How does a small protein grip a surface where greasy and polar groups lie side by side? This site on thiamine-phosphate synthase from Bacillus subtilis mixes proline rings and other nonpolar side chains with hydroxyls, loop backbone and charges of both signs. Covering the nonpolar parts means pushing water away from their polar neighbours too.

The target sequence: MTRISREMMKELLSVYFIMGSNNTKADPVTVVQKALKGGATLYQFREKGGDALTGEARIKFAEKAQAACREAGVPFIVNDDVELALNLKADGIHIGQEDANAKEVRAAIGDMILGVSAHTMSEVKQAEEDGADYVGLGPIYPTETKKDTRAVQGVSLIEAVRRQGISIPIVGIGGITIDNAAPVIQAGADGVSMISAISQAEDPESAARKFREEIQTYKTGR

The starting design, an 89-residue minibinder: HLTPKEKKEKAKVLGYLAKLKEIVDKLTKMIGSGNYDKDEVFEVLDEFHGVAFKLFEFLEDIDLEEVPKFYKEYSNFYAKVSALIKELD

Every structure and binding effect described here is computed, not measured. Each candidate mutates the working design, meaning the best binder so far, and is compared with it.

## Candidate 1

What happens with Gly50 to Thr, Phe56 to Ile and Pro68 to Leu?

Predicted binding is weaker, so the starting design stays. The binder's Phe56 lies against target Pro139, Tyr141 and Pro142, whereas the smaller Ile reaches only Pro139. Leu68 trades target Asp148 for Arg150, and Thr50 adds almost no contact. Losing the aromatic ring is a plausible cause, though it is not tested alone.

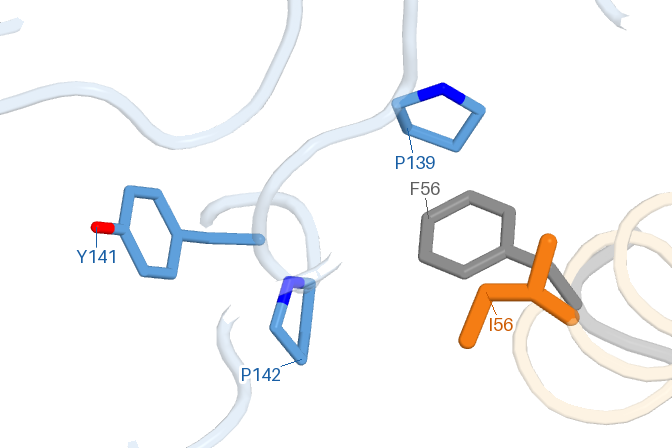
Phe56 to Ile near target Pro139, Tyr141 and Pro142, with the old side chain gray, the new one orange and target residues blue. Only one of the repeated predictions is pictured each time, with dashes for its possible hydrogen bonds; the text counts only contacts that most of the models share.

## Candidate 2

How does the binder fare with Phe53 to Tyr, Glu57 to Met and Leu88 to Ile?

Predicted affinity is about the same, and nothing is kept. Tyr53 rests on target His119 and Pro139 just as Phe does, and Met57 only grazes that proline. Ile88 gives up the contacts of Leu with target Arg163, but the set shows no net cost.

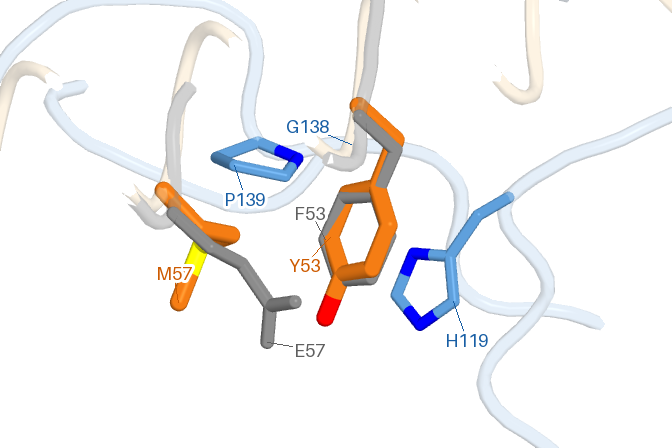
Phe53 to Tyr and Glu57 to Met beside target His119, Gly138 and Pro139.

## Candidate 3

What if Phe53 to Tyr comes with Asp61 to Glu and Ser75 to Gly?

This is a slightly better predicted binder, and it becomes the working design. Tyr53 keeps its ring contacts and here also hydrogen-bonds to target His119. Gly75 loses the serine's hydrogen bonds to the backbone of target Ala151 and Val152, and Glu61 finds no lasting partner. The new bond may help, but it is absent from the previous candidate, so that explanation is tentative.

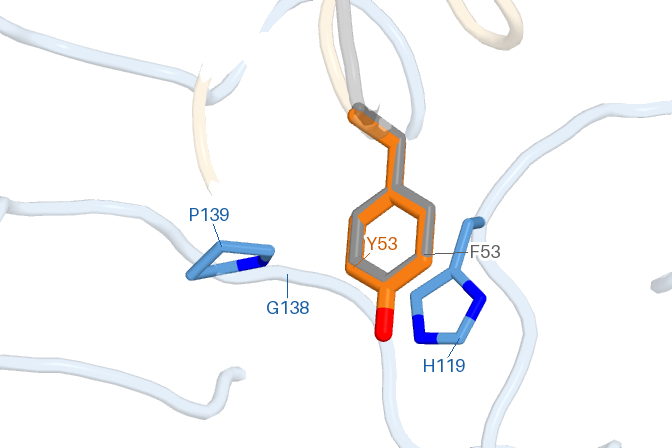
Phe53 to Tyr with target His119, Gly138 and Pro139.

## Candidate 4

What does His49 to Phe do by itself?

It is predicted to improve binding slightly and is carried forward. In the binder's second helix, His49 hydrogen-bonds to target Ser156 and the backbone of Leu157. The Phe ring cannot make those bonds but still leans on both residues, while its own backbone bonds to target Gln153. A nonpolar ring costs less to take out of water, which may offset the lost bonds.

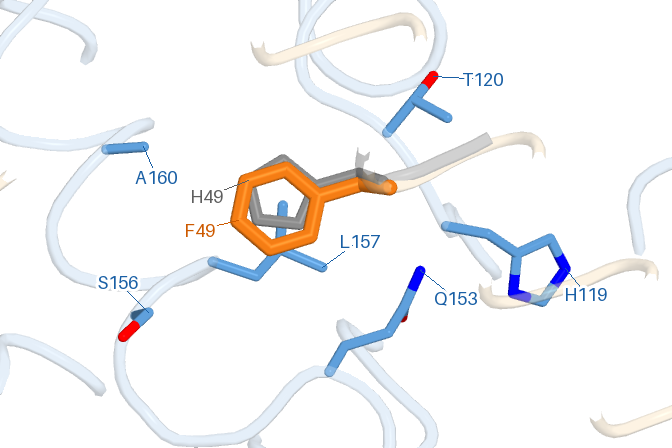
His49 to Phe among target Thr120, Gln153, Ser156 and Leu157.

## Candidate 5

What follows from Tyr53 to Ser, Lys86 to Trp and Leu88 to Glu?

Predicted binding is far weaker, and the set is dropped. Ser53 still meets target His119 but no longer covers Pro139. Trp86 replaces a salt bridge to target Glu159 with contacts at Ala160 and Arg163. Glu88 pairs with target Arg163 but also sits near the negative Glu159. The binder shifts on the site, and lost ring contact and charge repulsion may both contribute.

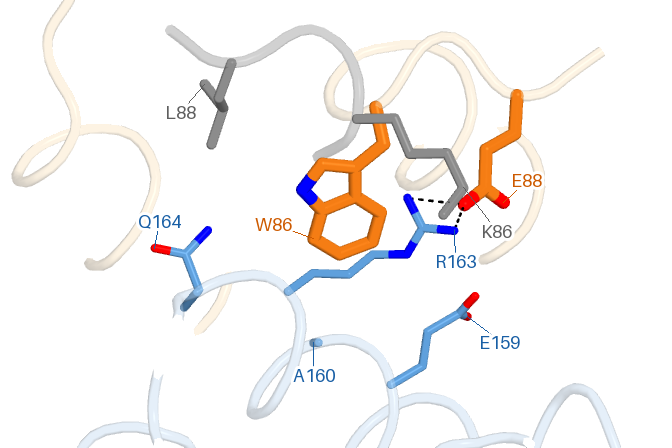
Lys86 to Trp and Leu88 to Glu near target Glu159, Ala160 and Arg163, with the old binder laid onto the new pose.

## Candidate 6

Where do Phe49 to His, Phe56 to His and Glu87 to Lys leave the binder?

Predicted binding is essentially unchanged, and the working design stands. In a shifted pose, His49 regains its bonds to target Ser156 and Leu157. His56 lies on target Pro139, Tyr141 and Pro142, whereas the working design's Phe56 meets Thr149 and Val152. Lys87 hardly reaches the target. Histidine rings seem tolerable at both positions, although opposing effects could be cancelling.

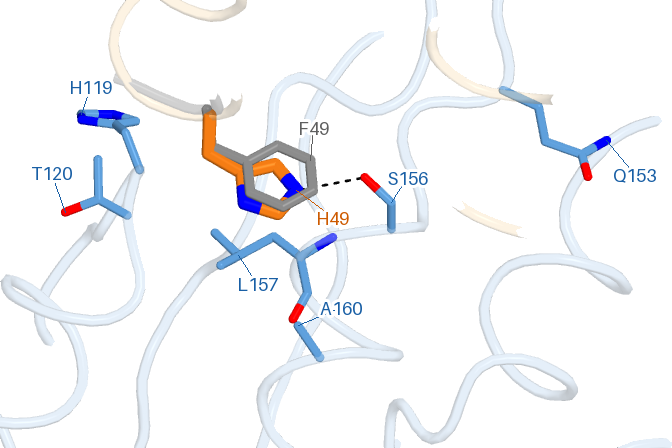
Phe49 to His among target Thr120, Gln153, Ser156 and Leu157.

## Candidate 7

What is the effect of Ser82 to His?

Predicted affinity is lower, so Ser stays. On the binder's third helix, Ser82 hydrogen-bonds to target Ser156, while His instead bonds to target Glu159 and touches Val152. The pose moves, and the binder's Phe42 loses contact with target Arg163. The larger side chain may fit here only by unseating other parts of the interface.

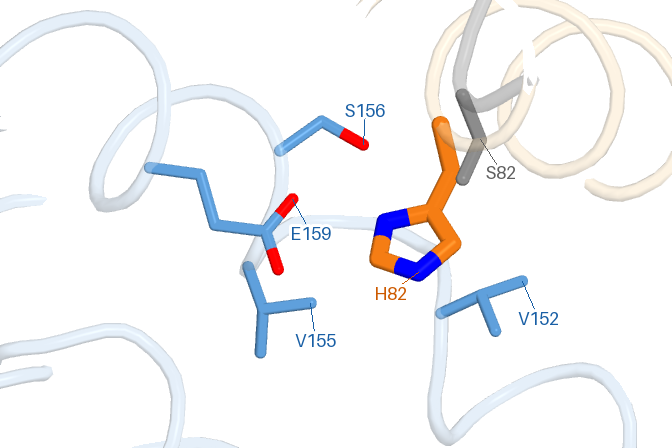
Ser82 to His beside target Val152, Ser156 and Glu159.

## Candidate 8

How does Lys86 to Asn compare?

It gives a poorer predicted binder and is set aside. The long, positive Lys86 forms a salt bridge with target Glu159, whereas the short, neutral Asn merely brushes target Arg163. The binder also moves, so the cost could come from the lost charge pair, the rearrangement or both.

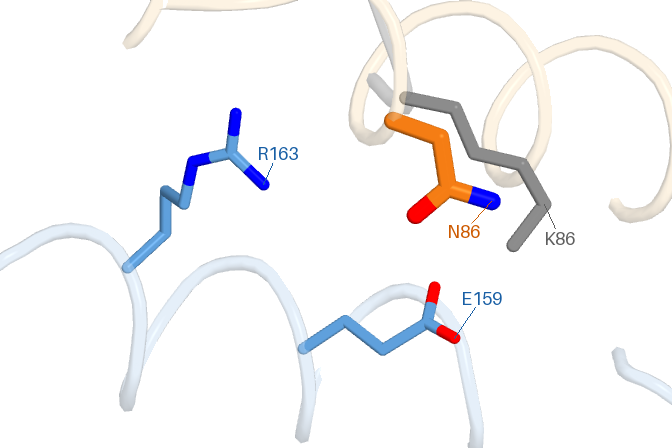
Lys86 to Asn near target Glu159 and Arg163.

## Candidate 9

What about Asp89 to Asn, at the binder's tail?

Predicted affinity hardly moves, and Asp is retained. Asn89 makes a backbone hydrogen bond with target Arg163, which Asp scarcely contacts. Meanwhile the bridge from binder Lys86 to target Glu159 disappears, suggesting that this pair is dispensable or that its loss can be offset.

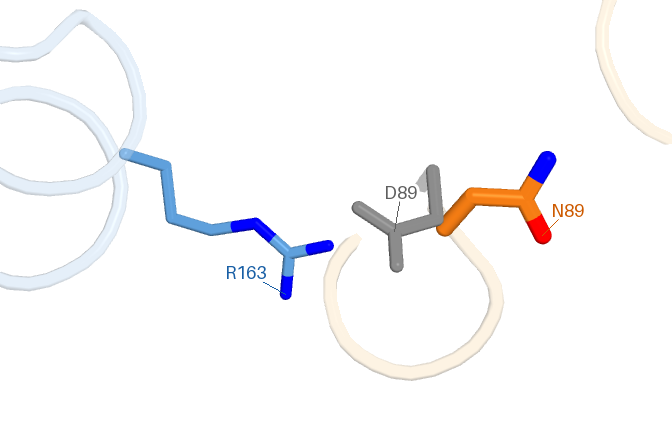
Asp89 to Asn next to target Arg163.

## Candidate 10

What comes of Glu57 to Met, Tyr71 to Phe and Tyr78 to Glu?

Predicted binding is stronger, and all three mutations enter the working design. Met57 removes a negative charge near target Glu98 and settles against Pro139. Phe71 exchanges target Lys147 and Thr149 for Pro142, Lys146 and Val152. Glu78 covers less surface than Tyr but still hydrogen-bonds to the side chain and backbone of target Ser156. Less repulsion and better cover for the prolines could explain the gain, though no single mutation can be credited.

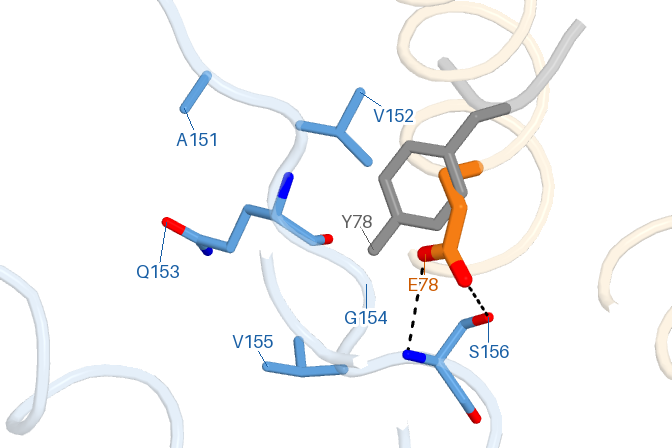
Tyr78 to Glu along target residues Ala151 through Ser156.

## Candidate 11

How do Glu78 to Gln, Ser82 to Arg and Ile85 to Tyr play out?

Together they are predicted to impair binding, and none is kept. Gln78 still bonds to target Ser156 but loses its backbone and Gly154. Arg82 forms a salt bridge with target Glu159, and Tyr85 adds bonds to the backbone of target Ser156 and Ala160. However, binder Phe42 and Leu88 each lose an interaction with target Arg163, so the added bulk may disturb more than it supplies.

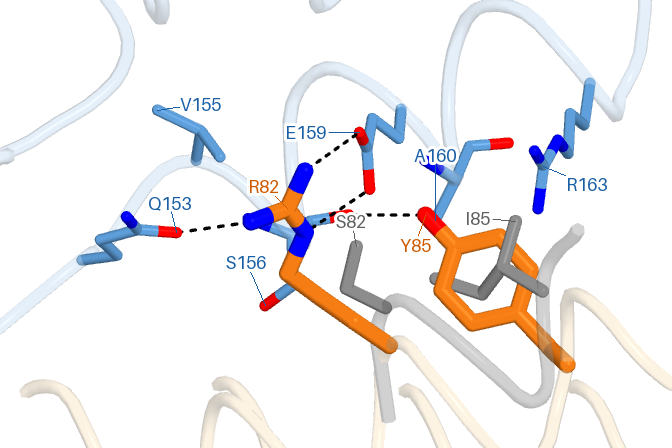
Ile85 to Tyr and Ser82 to Arg with target Ser156, Glu159, Ala160 and Arg163.

## Candidate 12

What do Phe71 to Glu, Tyr74 to Leu and Glu78 to Asn produce?

The result is a poorer predicted binder, leaving the working design as it is. Glu71 keeps target Pro142 but lets go of Lys146 and Val152. Leu74 also leaves target Val152, and Asn78 loses the bond to the backbone of target Ser156. All three now meet target Gln153, which apparently does not make up for the aromatic contacts and the backbone bond.

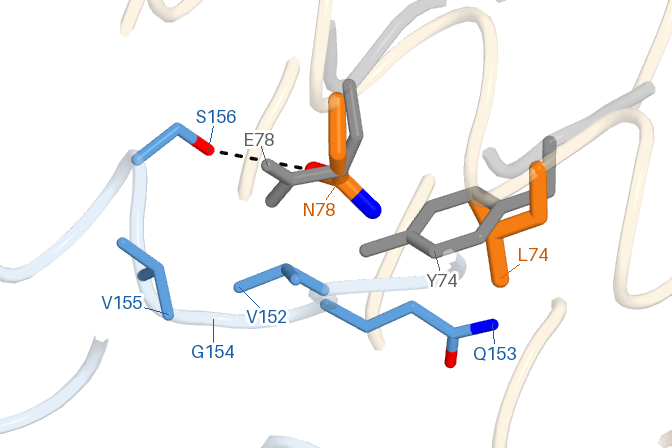
Glu78 to Asn and Tyr74 to Leu along target residues Val152 through Ser156.

## Candidate 13

How does the design respond to Gly75 to Tyr?

Predicted binding stays about level, and Gly remains. Gly75 only skims target Val152, while Tyr spreads over target Pro142, Val152, Gln153 and Gly154 and bonds to the backbone of Ile140. The binder's Tyr74 loses its hold on target Val152, but the contacts do not really explain why so much added surface brings no gain.

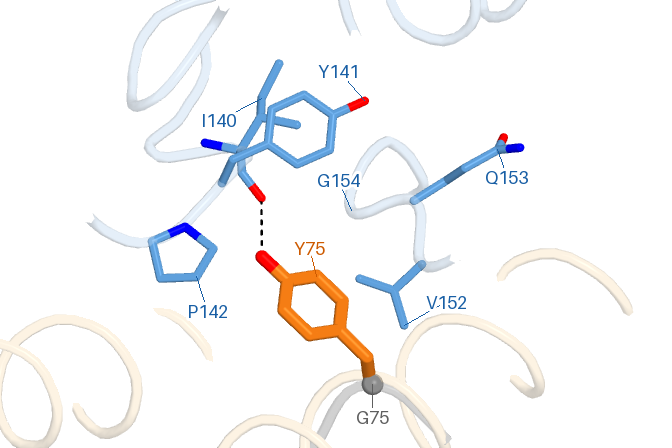
Gly75 to Tyr among target Ile140, Pro142, Val152, Gln153 and Gly154.

## Candidate 14

What results from Phe42 to Tyr, Phe49 to Tyr and Tyr74 to Val?

Predicted affinity is lower, and the mutations are discarded. Tyr42 loses target Arg163. Tyr49 gains hydrogen bonds to target Ser156 and Leu157 but surrenders Met121 and Ala160, and Val74 moves from target Val152 to Gln153. The new polar bonds may be worth less than the nonpolar contacts lost across the set.

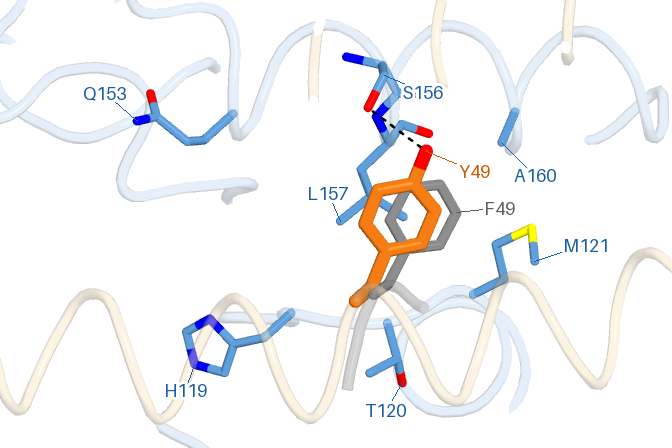
Phe49 to Tyr among target Thr120, Met121, Ser156, Leu157 and Ala160.

## Candidate 15

What does Leu88 to Ile do on its own?

It makes little difference to predicted binding, so Leu stays. Ile88 no longer rests against target Arg163 but preserves the backbone hydrogen bond to it. That bond needs no particular side chain, which may explain the tolerance, although candidate 2 loses it without a net cost.

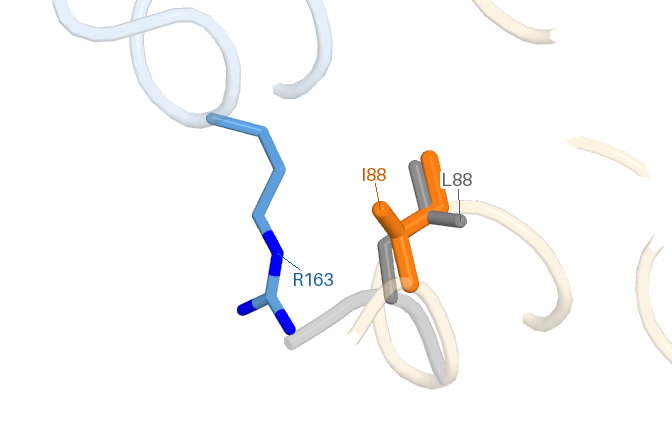
Leu88 to Ile beside target Arg163.

## The overall best

Which design comes out ahead?

Candidate 10 does, and it is a far better predicted binder than the start. It carries His49 to Phe, Phe53 to Tyr, Glu57 to Met, Asp61 to Glu, Tyr71 to Phe, Ser75 to Gly and Tyr78 to Glu.

Its sequence: HLTPKEKKEKAKVLGYLAKLKEIVDKLTKMIGSGNYDKDEVFEVLDEFFGVAYKLFMFLEEIDLEEVPKFFKEYGNFEAKVSALIKELD

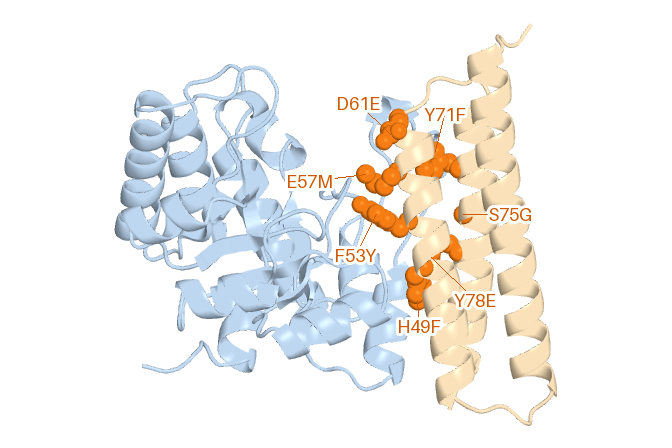
The whole final complex, with the target pale blue, the binder pale orange and side chains that differ from the start as orange spheres.

## What the target wants

What should a binder offer this site?

The predictions favor a largely nonpolar stripe along the binder's second helix. Phe42 and Phe49 cover target Met121, with Phe49 also reaching Leu157 and Ala160, though its edge over His is slight. Rings at binder positions 53 and 56, joined by Met57 and the third helix's Phe71, cover the region around target Pro139 and Pro142. Binder Tyr74 and Ile85 extend the contact to target Val152 and Ala160, respectively.

Around these, the favored design matches polar groups. Binder Asp46 bonds to target Ser122 and nearby backbone, Glu60 to target Thr143, Glu78 to target Ser156, and a small Ser82 to target Glu159.

The predictions disfavor His at binder position 82 and Asn in place of Lys86. Less certainly, since the mutations come in groups, they disfavor removing the rings at 53, 56, 71 and 74, adding hydroxyls at 42 and 49, putting an amide at 78 and enlarging 85. Extra contacts alone do not ensure higher predicted affinity, so each is best weighed against what it displaces.